Scientist: A phenylalanine stands out on this target, an aromatic ring on a helical surface of mixed hydrophobic and charged side chains. The protein is a DUF1476 domain-containing protein from Aureimonas sp. AU20, and the design is an 88-residue minibinder.

The target sequence is: MPRGPRVPDPVGQEEEKMSIFPDREAAFEQKFVHDEEVAFLVRMARERRFGLWAAGRMGQDEEAAAAYARSLVKGALDGKTDAELLAEVQRDLAARGVSASPTELQQAMLQAETGARTQVMGADPSALDRR

The starting binder is: MSNKERLKRFIAYMIDQLAEKEGPDSPEIKEMREVLKKSDPEDVVKVMLQFMDAFEQALDSGDKESMREYVKMIVEALAKELKEARKQ

This is the structural model for those sequences.
Amino acid sequence: MPRGPRVPDPVGQEEEKMSIFPDREAAFEQKFVHDEEVAFLVRMARERRFGLWAAGRMGQDEEAAAAYARSLVKGALDGKTDAELLAEVQRDLAARGVSASPTELQQAMLQAETGARTQVMGADPSALDRR
Amino acid sequence: MSNKERLKRFIAYMIDQLAEKEGPDSPEIKEMREVLKKSDPEDVVKVMLQFMDAFEQALDSGDKESMREYVKMIVEALAKELKEARKQ
Repeated sequence: MPRGPRVPDPVGQEEEKMSIFPDREAAFEQKFVHDEEVAFLVRMARERRFGLWAAGRMGQDEEAAAAYARSLVKGALDGKTDAELLAEVQRDLAARGVSASPTELQQAMLQAETGARTQVMGADPSALDRR
Repeated sequence: MSNKERLKRFIAYMIDQLAEKEGPDSPEIKEMREVLKKSDPEDVVKVMLQFMDAFEQALDSGDKESMREYVKMIVEALAKELKEARKQ
């Protein structure tokens, strides 16, 4: 019974492809997935999340934590490498009496990256890093 | 390319996404592109950091209207920076 289903998927491509965020998401997120710009956005969100983690370890309140996170984002925009950023955070933690090994810092950065990817890509299944 | 240049390219990408919805002949889109083109990368960094909370809120919403508002805020602030620079 080979019924060539040449019928375009009647799943109302217009409506169902816009399932959770119908007007907002289809073209914008698909473009994000395929561009270097998404990678840059993920990195920016990662830097912020890592900064918030470090500020939390230093016991900073919400306002101070946000300011610390912004300072790390600025440093990355000014050209700091990941290694330089990790070293800076380690020094800042140590200045507050908080010890963090290089391995712990790297793990916190990895966790920040995972969270950043979810934040940026969470509404578009094709953007999942597990493709 | 430097990360400051990457940020400027990111904002340009966002303007292009607005253009796909608004139409390539939109006077607002043409102005946004001109403002960004004239902007010093250092000013783009400054303005992005100034509105970092709005950026994160737009990301968390998943709402492209929130992101459109963020891009408009960025470009409007950059236009103000350009005006101040010309007075000097």

Colleague: That ring is the target's F40, near L41, M44 and L77. The binder approaches mainly with helices 1 and 3. Every structure and outcome here is a computed prediction, with nothing measured in an assay.

Scientist: Does the binder edit Q17R strengthen or weaken the complex?

Colleague: Neither, by prediction. On helix 1, glutamine rests against the target's K31, while arginine only grazes Q30 in a shifted pose. The K31 contact seems dispensable, and the parent sequence stays.

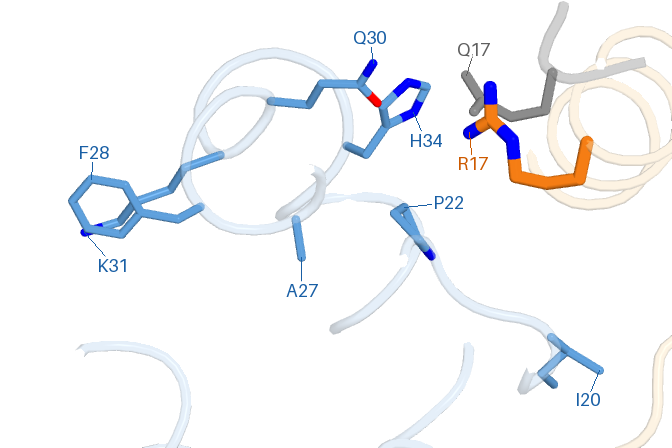
Q17R near the target's Q30 and K31, with the old side chain gray, the new one orange and target residues blue. The close-ups each come from a single predicted structure, whose polar contacts are dashed; the text follows the consensus of the predictions, so the two can differ.

Scientist: Is N3M predicted to improve on the parent sequence?

Colleague: Yes, and it is carried forward. Asparagine, near the start of helix 1, touches the target's L77 and hydrogen-bonds to the backbone of A76. Methionine gives up that bond but lies against F40, R43 and L77. Covering this largely hydrophobic patch probably outweighs the lost bond, though the pose also moves.

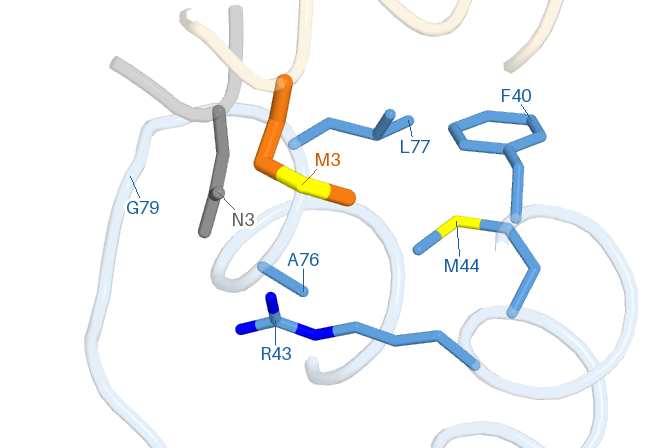
N3M with the target's F40, R43, A76 and L77.

Scientist: Does K21N loosen the binder's hold?

Colleague: No, the predicted hold is about the same. Neither side chain at this helix 1 position makes lasting contact with the target, so lysine stays.

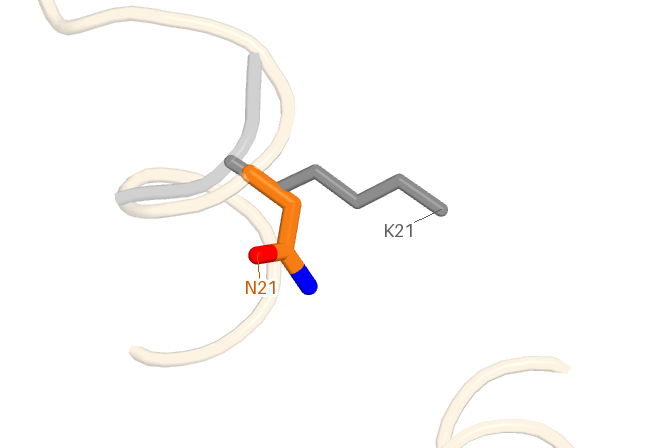
K21N, with the old binder overlaid on the new pose and no target residue close enough to draw.

Scientist: Is K21D a gain, a loss or neutral?

Colleague: Neutral in the prediction. Aspartate finds no steady partner either, which may be why reversing the charge matters so little.

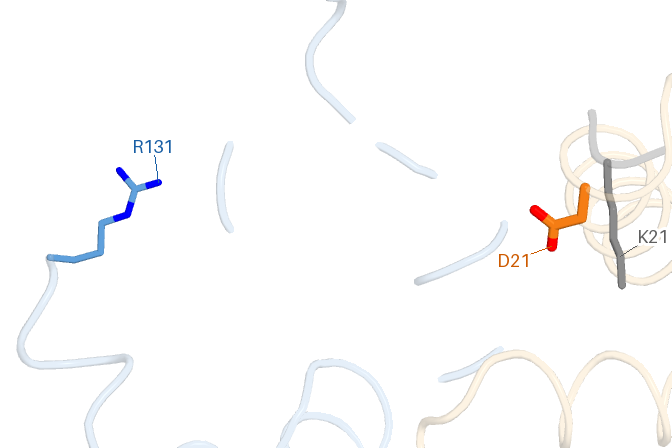
K21D with the target's R131.

Scientist: Should I prioritize M52V?

Colleague: No, predicted binding falls sharply. Methionine reaches from helix 3 to the target's R70 and V73, whereas valine touches only R70 and the pose shifts. Valine is probably too short to span the gap, and its branching suits a helix less well.

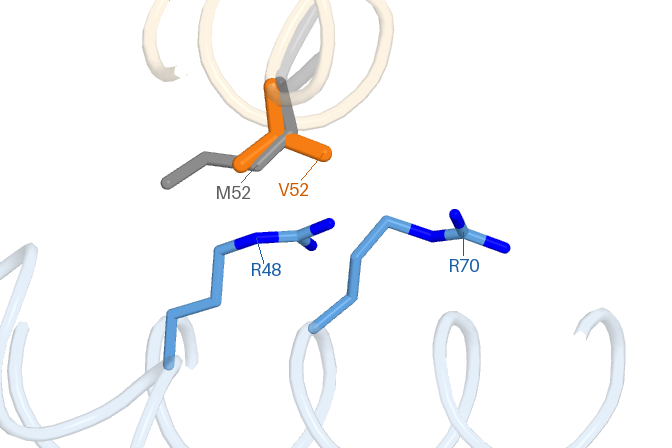
M52V with the target's R48 and R70, the old binder overlaid on the new pose.

Scientist: What does L59A do to the complex?

Colleague: It weakens the modelled complex. Further along helix 3, leucine and alanine both touch the target's Q119. The smaller side chain may bury less surface, but the contacts alone don't explain the drop.

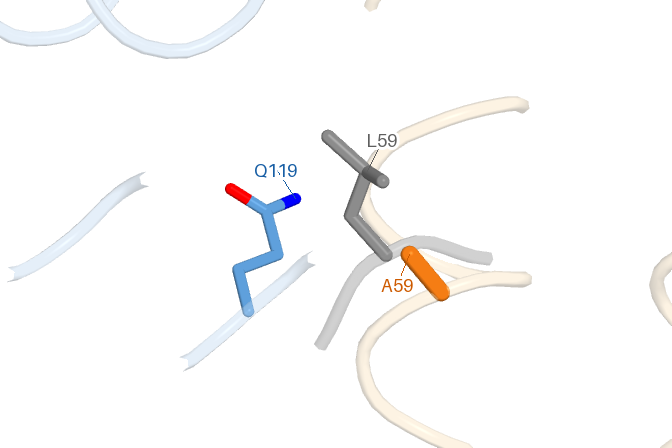
L59A with the target's Q119, the old binder overlaid on the new pose.

Scientist: Would L7E be an improvement?

Colleague: No, it is a large predicted step backward. Leucine on helix 1 sits against the target's F40 and L77, and glutamate puts a charge between those same nonpolar neighbors, which is probably costly. As the pose shifts, the binder's M3 loses both residues and its R6 leaves F40. New contacts from helix 3, including a salt bridge to the target's R70, do not compensate.

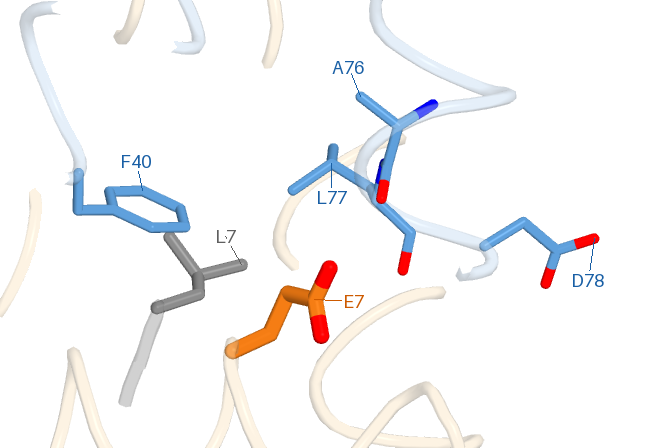
L7E with the target's F40, A76, L77 and D78.

Scientist: Does K4F reduce the hold?

Colleague: Yes, the predicted hold is much reduced. Both side chains only brush the target's L77 and D78 from helix 1, so the contacts leave this unexplained. Losing a positive charge near D78 is one possibility, since lysine pairs with it in the starting design.

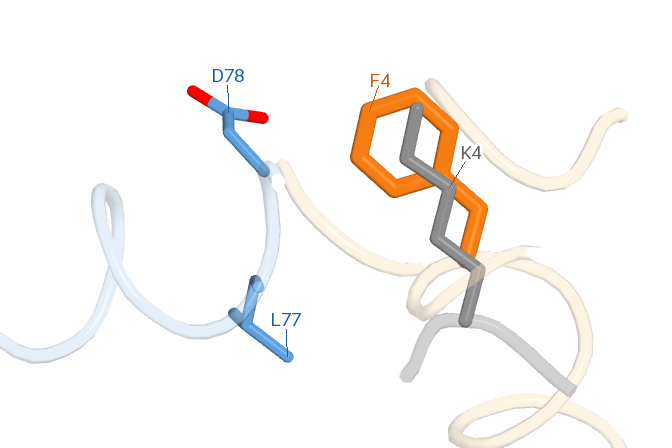
K4F with the target's L77 and D78.

Scientist: How would you label K64V?

Colleague: Neutral, as modelled. On the parent sequence's helix 4, lysine has no persistent contact with the target, and valine adds none.

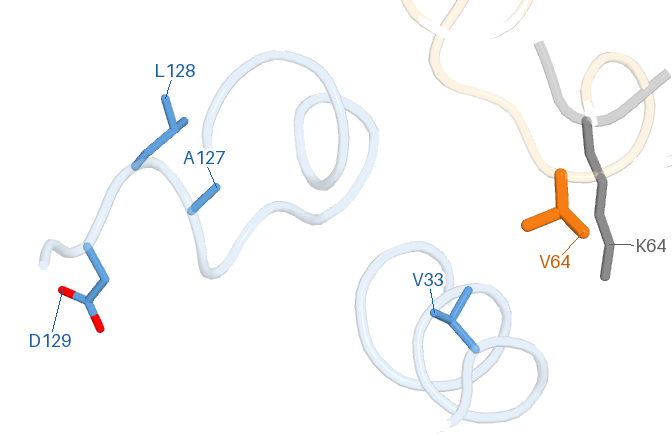
K64V with the target's V33, A127, L128 and D129.

Scientist: Is K21W worth prioritizing?

Colleague: Not particularly, as expected binding hardly changes. Where lysine has no steady partner, tryptophan just skims the target's M18. The binder's R9 gains a salt bridge to the target's E37 in the altered pose, without evident benefit, and the edit is not kept.

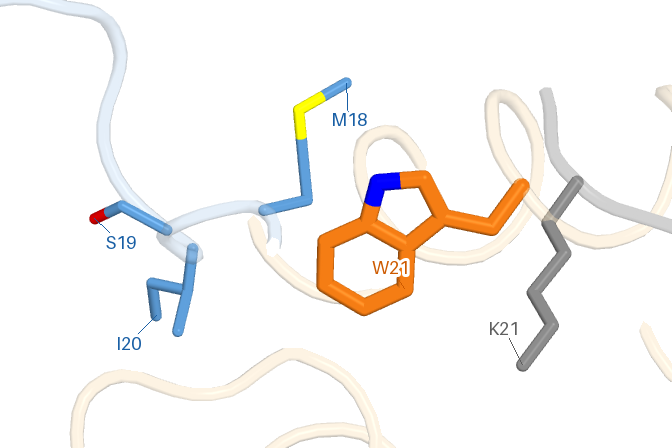
K21W with the target's M18, S19 and I20, the old binder overlaid on the new pose.

Scientist: Does L18I strengthen or weaken the complex?

Colleague: It strengthens the predicted complex and joins M3 in the parent sequence. Neither side chain on helix 1 steadily touches the target, but the pose shifts and the binder's M67 meets the target's L41. Isoleucine may alter how the binder's helices fit together, although that is only an inference.

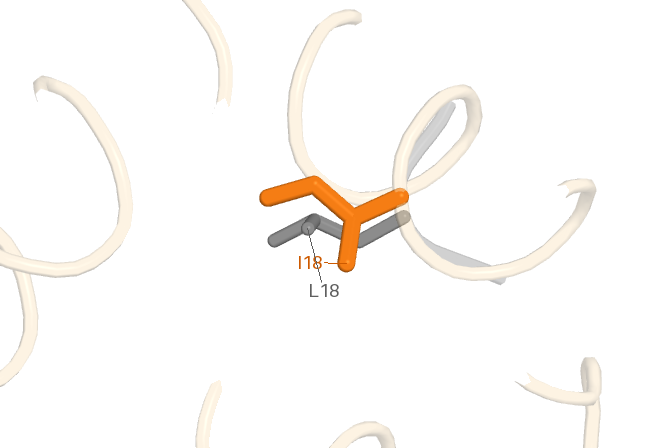
L18I, with no target residue close enough to draw.

Scientist: Does L49V improve on this parent sequence?

Colleague: No, the two are predicted to be roughly equal. Leucine on helix 3 lies along the target's K74, and valine touches both K74 and R70. Either can presumably rest on the hydrocarbon stems of these charged residues. Leucine stays.

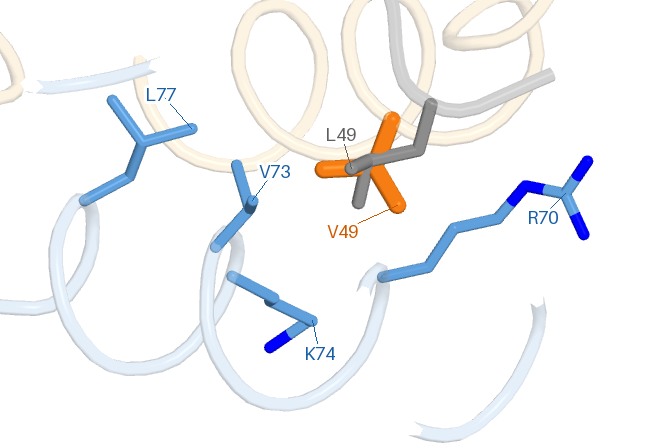
L49V with the target's R70, V73, K74 and L77.

Scientist: Does F55L loosen the hold?

Colleague: No, the computed hold is much the same. The helix 3 ring covers the target's L41 and M44, while leucine scarcely reaches L41. Contacts gained elsewhere may offset this: the binder's Y13 and E56 hydrogen-bond to the target's H34 and Q119 respectively, and its L59 meets V120.

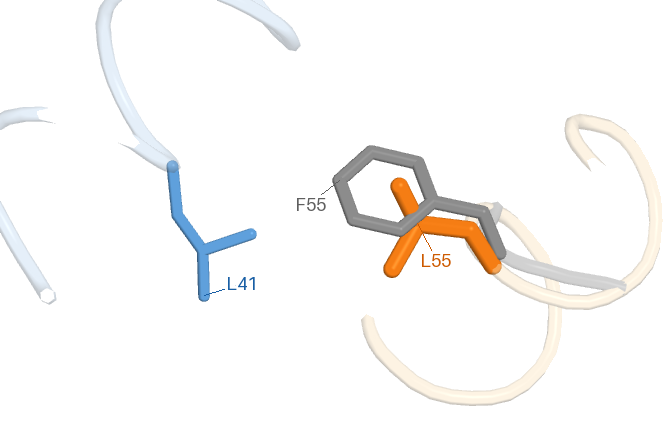
F55L with the target's L41, the old binder overlaid on the new pose.

Scientist: And F55V: gain, loss or neutral?

Colleague: Neutral by prediction. Valine keeps none of the ring's contacts, and the same hydrogen bonds appear as with leucine. The interface seems able to rearrange around a smaller residue, though phenylalanine remains in the parent sequence.

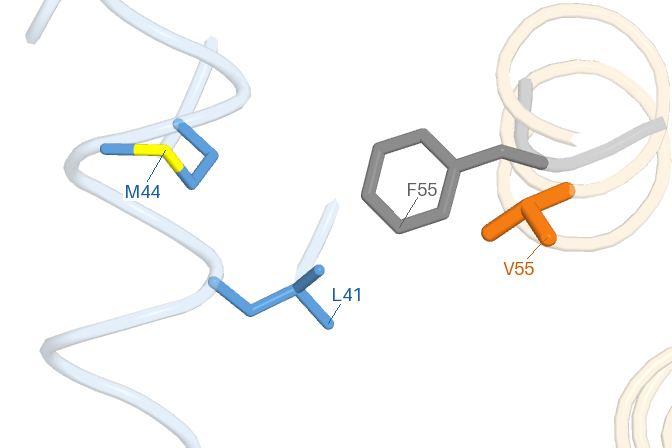
F55V with the target's L41 and M44.

Scientist: Should I prioritize L59A on the current parent sequence?

Colleague: No, predicted binding falls here too. Leucine now nestles against the target's L41 and A45, whereas alanine only grazes Q119, and the binder's L7 comes away from the target's L77. Losses in both backgrounds suggest that this position needs nonpolar bulk.

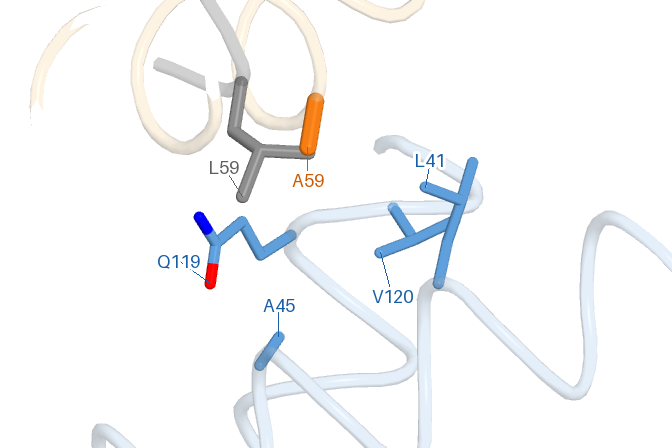
L59A with the target's L41, A45, Q119 and V120.

Scientist: Which way does M3R move the complex?

Colleague: It weakens it in the prediction. Methionine contacts the target's F40, R43, A76 and L77. Arginine keeps L77, touches G79 and hydrogen-bonds to the backbone of A76 and K80, but it leaves F40 and brings a positive charge near R43. Repulsion and lost hydrophobic cover probably outweigh those bonds.

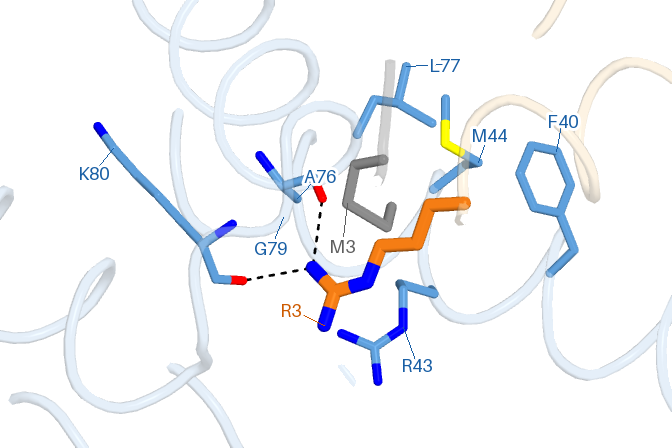
M3R with the target's F40, R43, A76, L77, G79 and K80.

Scientist: Is E56D an improvement?

Colleague: Yes, a predicted improvement, and it is kept. Glutamate on helix 3 lies against the target's R48 and forms a salt bridge with it. Aspartate preserves both and adds a hydrogen bond to Q119, while the binder's L59 reaches the target's V120. The shorter acid may fit more snugly. Glutamate makes that Q119 bond in some neutral variants, however, so the bond may not be the whole reason.

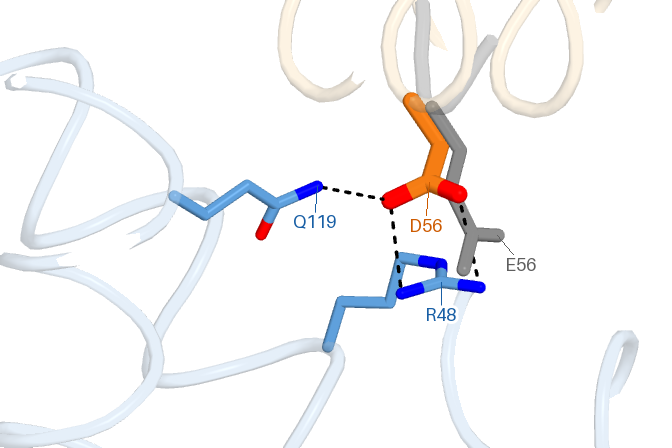
E56D with the target's R48 and Q119.

Scientist: Which design is best overall?

Colleague: The one carrying N3M, L18I and E56D. It is predicted to bind far better than the start, with a confidently modelled interface.

Its sequence is: MSMKERLKRFIAYMIDQIAEKEGPDSPEIKEMREVLKKSDPEDVVKVMLQFMDAFDQALDSGDKESMREYVKMIVEALAKELKEARKQ

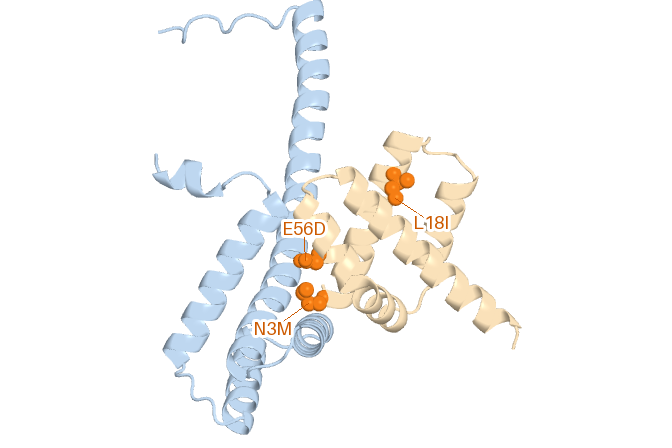
The final complex, with the target pale blue, the binder pale orange and side chains that differ from the start as orange spheres.

Scientist: What does this target want from a binder?

Colleague: The predictions favor nonpolar side chains at binder positions 3 and 7, methionine and leucine, covering the target's F40 and L77, with lysine at 4 near D78. On helix 3, they favor a long methionine at 52 reaching R70 and V73, aspartate at 56 between R48 and Q119, and leucine at 59 against L41, Q119 and V120. Isoleucine at 18 appears to help indirectly, while positions 17, 21, 49, 55 and 64 tolerate the replacements tried. The edits they disfavor put a charge into the F40 and L77 patch, swap lysine 4 for an aromatic ring, or shorten the side chain at 52 or 59.